# Side-chain replacements in a nanobody against nicotinic acid mononucleotide adenyltransferase

The target, nicotinic acid mononucleotide adenyltransferase from Flavobacteriales (possibly one domain of it): MRKIVLVLMMLFVGLVYSQEDKKVTYEQKGDLVQATYYYDNGQVEQQGFFKQEKLHGEWKYYNEEGKEIAVGSYNLGKKVGKWTFKNDDSTKEVEYLDGKVINVSEVANSGS

The starting nanobody binder, numbered sequentially like the target: EVQLVESGGGLVQAGGSLRLSCVASGITLSSNELAWYRQPPGNERDWVATIFGRITEYADSVKGRFTVSRDNAKNTLYLQMNSLEPEDTATYYCWDAMGDIWGQGTLVTVSS

In silico complex, binder last:
Amino acid sequence: MRKIVLVLMMLFVGLVYSQEDKKVTYEQKGDLVQATYYYDNGQVEQQGFFKQEKLHGEWKYYNEEGKEIAVGSYNLGKKVGKWTFKNDDSTKEVEYLDGKVINVSEVANSGS
Amino acid sequence: EVQLVESGGGLVQAGGSLRLSCVASGITLSSNELAWYRQPPGNERDWVATIFGRITEYADSVKGRFTVSRDNAKNTLYLQMNSLEPEDTATYYCWDAMGDIWGQGTLVTVSS
């Protein structure tokens, strides 16, 4: 009877660790795989595509309230084009060419 | 006020390992894109690794040797560096993309 209690305690530790990593779904879309990652509250954390196991296409990032905080594109693991980052205070736009920053602009949001 | 403070640099022999830390205040790491950059002596600052949400990315020169991670409870970004080479010698900086904030840097010297 005492040995059964010890086994159950070890199972609880394993469950706690695995719960934090369970919130992702994958969907095959031709040669792309769409991945959706979720916060513990069920809101989308980030969503985008993989091609050949590399980040590819449009990726979107959200806060826990469901507000979009970043959007941009990858080409086979490298950021390309315009990336937009938002927080309560400002919006930042970053232009990438083949993974390298070539322009940055930032505008303070109106209000507090 | 947003601040990033790097630590963990030092002198290490080639083939060795080192873990860098970047402690953040004034921001919530889980909602931001964070990166490690390095500046070798006499050279420009180079991108090393990025973490955004659950997605990590690495420069080709460090893939398989370096691992970026985050501890949200400690509001800390880590860079685990294994199989270090003399070419990894540099001042390492953490960067918050959203605020465009840099830390002060921590020096890593890899002896041959």
């Amino acid at each position: 009877m005492r040995k059964i209690v010890l086994v159950l305690m070890m199972l609880f530790v394993g469950l706690v660790y695995s719960q934090e990593d369970k919130k992702v779904t994958y969907e095959q879309k031709g040669d792309l795989v769409q991945a959706t990652y979720y916060y513990d509250n069920g809101q989308v954390e980030q969503q985008g595509f993989f091609k050949q196991e590399k980040l590819h296409g449009e990726w979107k990032y959200y806060n826990e309230e469901g507000k979009e905080i970043a959007v941009g594109s990858y080409n086979l693991g490298k950021k390309v084009g315009k990336w937009t980052f938002k927080n309560d205070d400002s919006t930042k736009e970053v232009e990438y060419l083949d993974g390298k920053v070539i322009n940055v602009s930032e505008v303070a949001n109106s209000g507090s | 006020e947003v601040q990033l403070v790097e630590s963990g640099g030092g002198l290490v022999q080639a083939g060795g390992s080192l873990r860098l830390s970047c402690v953040a205040s004034g921001i919530t790491l889980s909602s931001n894109e964070l990166a490690w950059y390095r500046q070798p002596p006499g050279n420009e600052r180079d991108w090393v690794a990025t973490i955004f949400g659950r997605i990590t990315e690495y420069a080709d020169s460090v893939k398989g040797r370096f691992t970026v991670s985050r501890d949200n409870a400690k509001n800390t970004l880590y860079l685990q560096m294994n199989s270090l080479e003399p070419e990894d010698t540099a001042t390492y900086y953490c960067w918050d993309a959203m605020g465009d904030i840099w830390g002060q840097g921590t020096l890593v010297t890899v002896s041959s």

All structures and binding effects described here are computed predictions, not measurements.

## L29I

The L29I mutant is predicted to engage the target about as strongly as the starting design. Neither leucine nor isoleucine at this CDR1 position makes steady contact with the target, and the starting design remains the current lead.

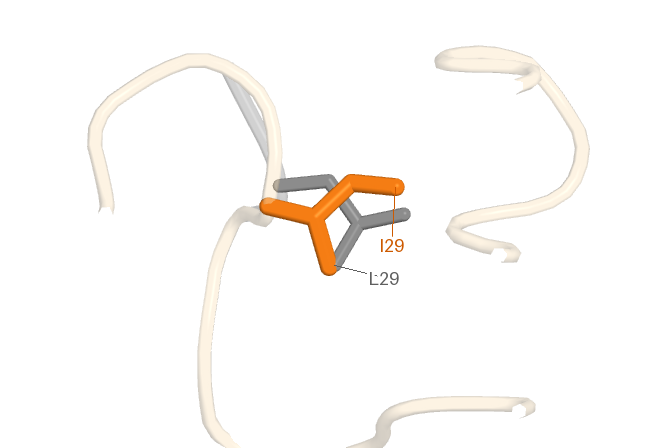
L29I, with no target residue close enough to draw; in close-ups the old side chain is gray, the new one orange and target residues blue. Each close-up shows one of several predicted models, with close polar atoms joined by dashes; some don't hold up in repeat predictions, and the text doesn't count them.

## S31L+R54I

Next to the current lead, S31L+R54I is predicted to bind far worse, and no reliable pose emerges. The binder's Ser31 only grazes target Ile69. Its Arg54, in CDR2, packs against target Tyr37 and Glu45, forms a salt bridge with Glu45, and hydrogen-bonds to the Tyr38 backbone and, through a backbone bond, to Gln46. Isoleucine cannot supply arginine's charge or reach, a plausible cause, although the two replacements are not separated.

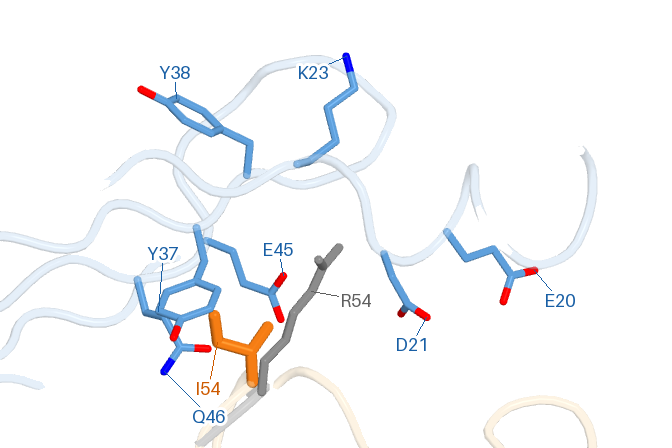
R54I laid onto the earlier design's pose, with target residues including Tyr37, Tyr38, Glu45 and Gln46.

## S31D+G99S

For S31D+G99S, the predicted strength of binding grows. The binder's Asp31 brushes target Ile69 as serine did, while Ser99 in CDR3 lightly touches target Lys92, where glycine made no steady contact. Elsewhere, binder Glu33 gains a hydrogen bond to target Tyr96, binder Asp46 a salt bridge to target Lys100, and binder Phe52 packing against target Ile69. The benefit may therefore be indirect. This mutant becomes the current lead.

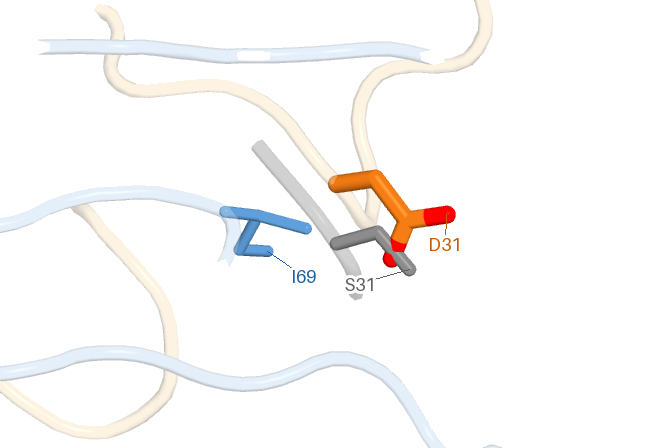
S31D beside target Ile69.

## E33V

The E33V mutant is expected to engage the target far less strongly than the current lead. The binder's Glu33, in CDR1, forms a salt bridge with target Lys79, packs on Phe85 and hydrogen-bonds to Tyr96. Valine is short and can make neither polar interaction, which probably explains why the mutant has no dependable pose.

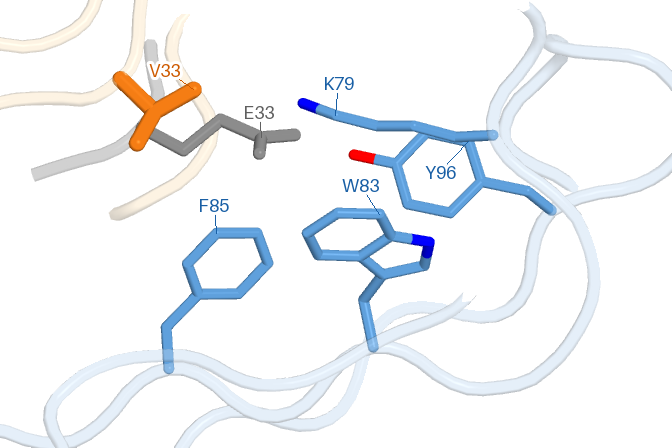
E33V with target Lys79, Trp83, Phe85 and Tyr96.

## L29I on the S31D+G99S background

Next to the current lead, L29I is modelled to bind better, and it is carried forward. Binder residue 29 still makes no steady target contact. The binder's Arg54 gains packing against target Glu45 and Gln46, while the salt bridge from binder Asp46 to target Lys100 disappears. Since the same replacement was neutral earlier, it may act on loop shape in a way that depends on the surrounding sequence.

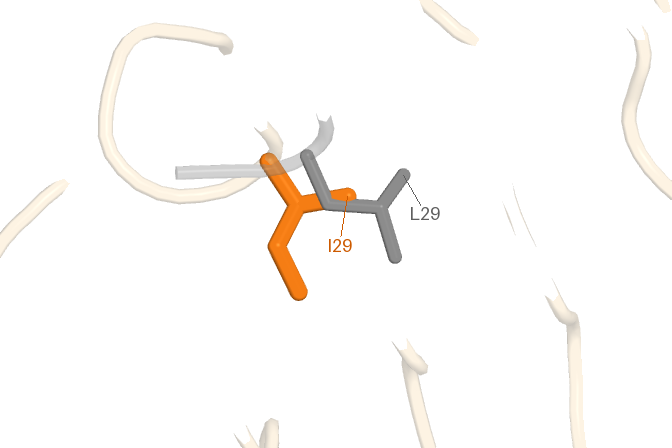
L29I, with no target residue near enough to be drawn.

## D31W+R54G

For D31W+R54G, predicted binding weakens sharply, with no credible pose. Bulky tryptophan replaces the binder's Asp31, which just reaches target Tyr39 and Ile69. Glycine removes the binder side chain that lay across target Tyr37, Glu45 and Gln46 and paired with the Glu45 charge. Either change could be responsible.

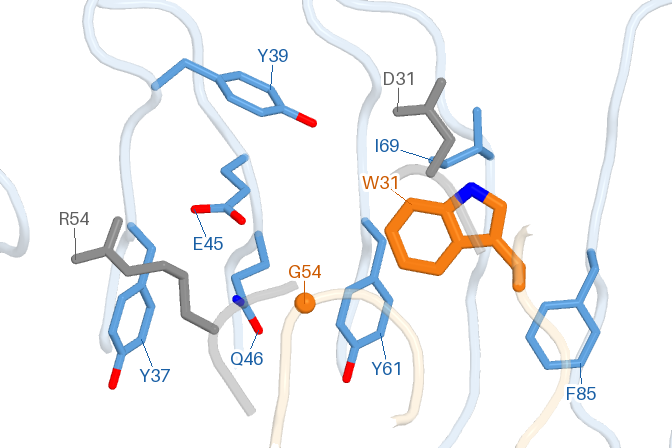
R54G and D31W with target residues including Tyr37, Tyr39, Glu45, Gln46 and Ile69.

## D31I

The D31I mutant is predicted to engage the target far less strongly than the current lead, and it cannot be placed with confidence. A branched hydrophobic residue might seem suited to target Tyr39 and Ile69, but the binder's Asp31 hardly touches them. Such faint contacts do not explain so large a loss.

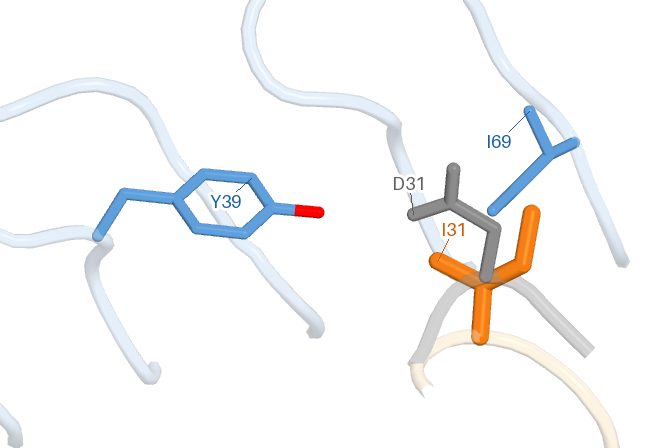
D31I beside target Tyr39 and Ile69.

## M98S

Next to the current lead, M98S is computed to bind far worse. The binder's Met98, in CDR3, packs against target Phe85, Lys86, Asn87, Ser90, Thr91 and Lys92, whereas serine only skims Phe85, Asn87 and Lys92. In this background, the long, flexible methionine appears to cover a surface that serine leaves exposed.

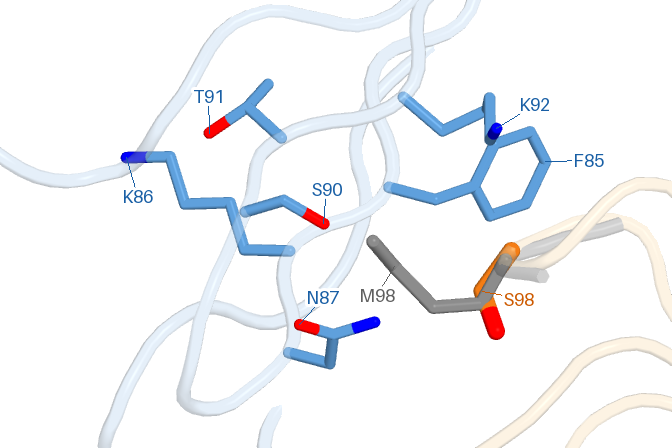
M98S with target Phe85, Lys86, Asn87, Ser90, Thr91 and Lys92.

## G53R+I55L

For G53R+I55L, the expected strength of binding falls steeply, and the pose becomes uncertain. In CDR2, the binder's Gly53 lies in glancing contact with target Glu45 and Gln46, and its Ile55 packs against target Tyr37, Leu55 and Trp59. Arginine may crowd the first site, or leucine's different branching may fit the second poorly; the mutant cannot distinguish these possibilities.

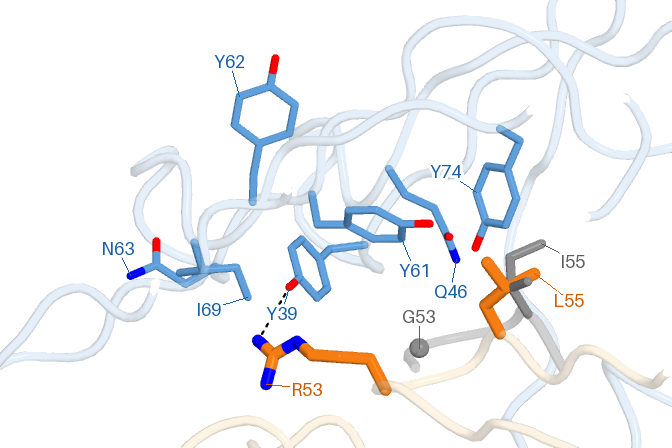
I55L and G53R with target residues including Tyr39, Gln46, Tyr61 and Tyr74.

## R54L+S99V

The R54L+S99V mutant is predicted to engage the target far less strongly than the current lead and yields no trustworthy pose. Leucine cannot reproduce the salt bridge from binder Arg54 to target Glu45, and valine removes the hydroxyl of binder Ser99 near target Lys92. Every mutant lacking Arg54 fares badly, which suggests that it matters, though each also carries another replacement.

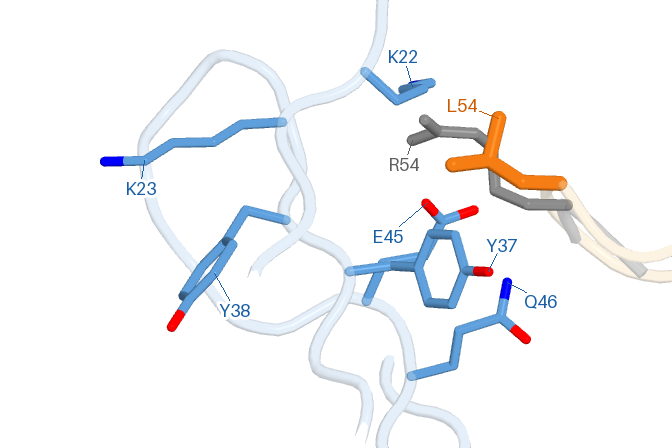
R54L with target residues including Tyr37, Tyr38, Glu45 and Gln46.

## D31N

Next to the current lead, D31N is modelled to bind far worse. The binder's Asn31 packs against target Ile69, which aspartate only brushed. However, binder Glu33 loses its hydrogen bond to target Tyr96, and binder Phe52 and Glu57 lose their packing on target Ile69 and Tyr74, respectively. Exchanging a carboxylate for a similarly sized amide thus seems to shift the wider interface, outweighing the closer local contact.

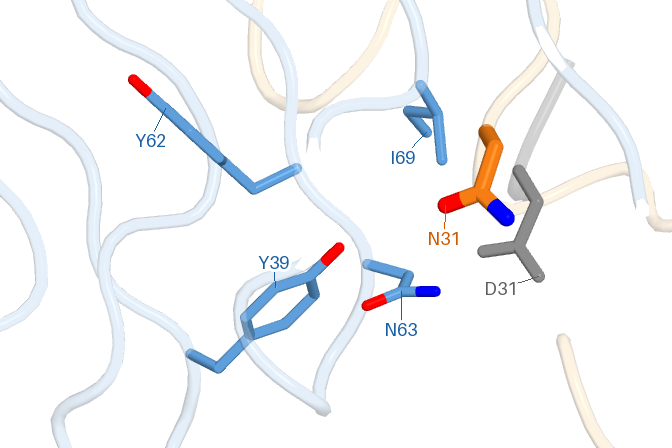
D31N with target Tyr39, Tyr62, Asn63 and Ile69.

## M98T

For M98T, the predicted strength of binding shrinks greatly. Threonine keeps the binder's packing on target Phe85 but gives up the rest of methionine's contacts, from Lys86 to Lys92. The hydrogen bond between binder Glu33 and target Tyr96 is also lost. Like serine, threonine seems too short to replace methionine without other changes.

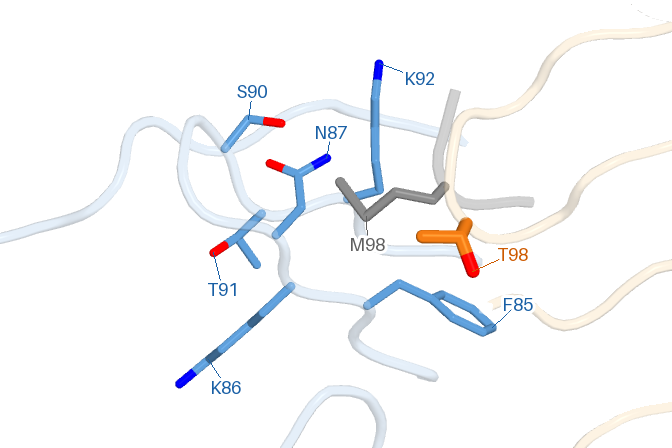
M98T with target Phe85, Lys86, Asn87, Ser90, Thr91 and Lys92.

## S99G

The S99G mutant is expected to engage the target less strongly than the current lead. The restored glycine forms a backbone hydrogen bond with target Lys92, and binder Arg54 gains packing on target Lys22, but binder Met98 no longer packs on Lys92. Serine is therefore preferred here, perhaps because it restrains CDR3 more than flexible glycine does.

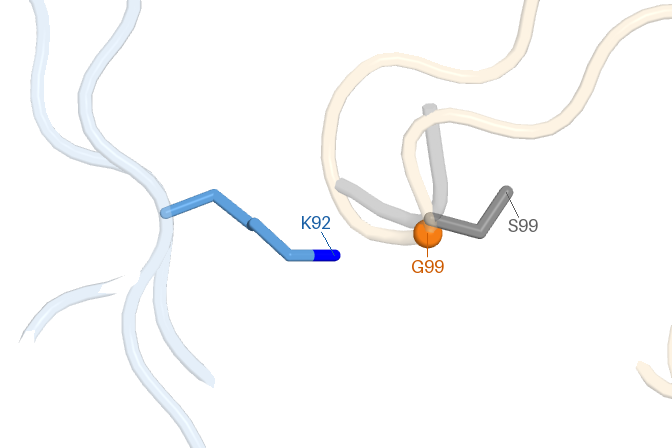
S99G beside target Lys92.

## E33D+E57R

Next to the current lead, E33D+E57R is predicted to bind far worse, with no settled pose. Both binder glutamates form salt bridges with target Lys79, and Glu57, in CDR2, also packs on target Leu55 and Tyr74 and hydrogen-bonds to the latter. Aspartate shortens the reach of one acid, while arginine puts a positive charge near the lysine. Either could disrupt this site.

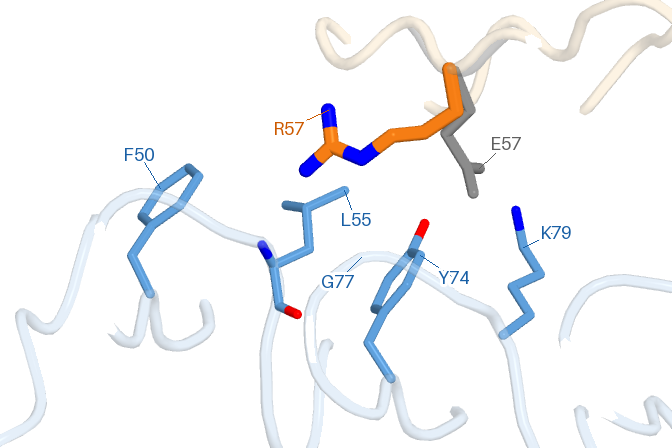
E57R laid onto the earlier design's pose, with target Phe50, Leu55, Tyr74, Gly77 and Lys79.

## E57Y+W95V

For E57Y+W95V, computed binding drops heavily, and no convincing pose is found. Tyrosine substitutes a neutral ring for the binder carboxylate that paired with target Lys79. Valine removes the large ring of binder Trp95, in CDR3, which packed on target Val94. Both losses are plausible causes, and neither is isolated.

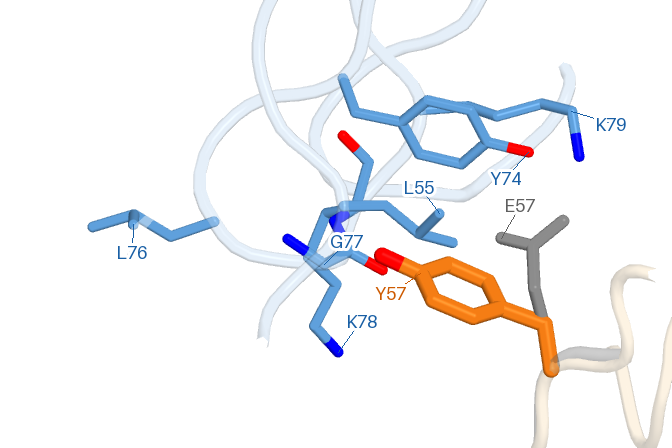
E57Y laid onto the earlier design's pose, with target residues including Leu55, Tyr74 and Lys79.

## N32H+M98S

The N32H+M98S mutant is predicted to engage the target more strongly than the current lead, and replaces it. In CDR1, the binder's Asn32 made no steady contact, whereas His32 lightly touches target Asn87. Binder Ser98 gives up methionine's broad packing but rests on target Phe85 and forms a backbone hydrogen bond with Asn87. The bonds from binder Glu33 to target Tyr96 and from binder Glu57 to target Lys79 are lost.

Because M98S alone was strongly unfavorable in the same lead, His32 appears to make serine workable, perhaps by repositioning the loops around target Asn87. N32H is not tested alone.

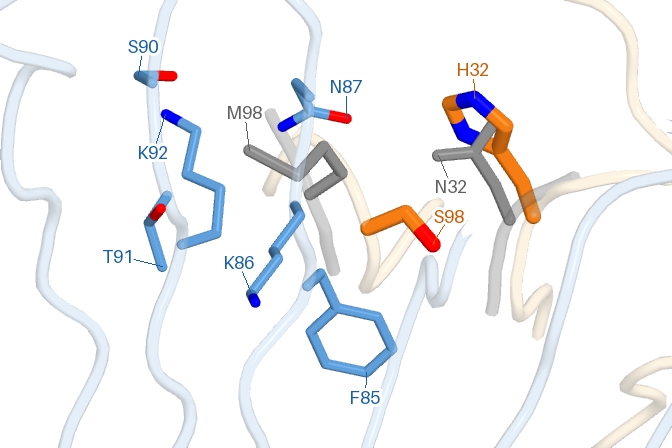
M98S and N32H with target residues including Phe85, Asn87 and Lys92.

## The final design

The best design is L29I+S31D+N32H+M98S+G99S. It has a confidently modelled interface and is predicted to bind far better than the starting nanobody.

Its sequence: EVQLVESGGGLVQAGGSLRLSCVASGITISDHELAWYRQPPGNERDWVATIFGRITEYADSVKGRFTVSRDNAKNTLYLQMNSLEPEDTATYYCWDASSDIWGQGTLVTVSS

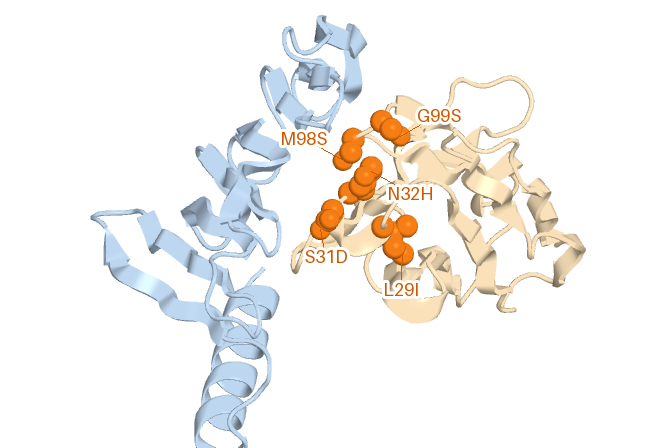
The whole final complex, with the target pale blue, the binder pale orange and side chains that differ from the start as orange spheres.

## What the predictions favor

The predictions favor a binder that covers the aromatic and aliphatic residues of the target's strands and meets the charges among them. Binder Glu33 supplies a long acidic side chain for target Lys79, and binder Arg54 a long basic one for target Glu45. The binder's Phe52 lays an aromatic ring against target Tyr61, Ile69, Ala70 and Phe85, and its Ile55 fits against target Tyr37, Leu55 and Trp59. Binder Glu57 hydrogen-bonds to target Tyr74, and binder Trp95 covers target Val94 and Val101. Among these binder positions, only Glu33 is tested singly, and Phe52 is never varied.

Near target Phe85, Asn87 and Lys92, the preferred binder arrangement is Ser98 together with His32, followed by Ser99. Without His32, methionine is favored at position 98. Binder Asp31 and, in the later background, Ile29 are also preferred despite little or no direct contact.

The predictions argue against replacing the binder's charged contacts with hydrophobic residues, placing isoleucine or asparagine at position 31, shortening Met98 on its own, or returning position 99 to glycine.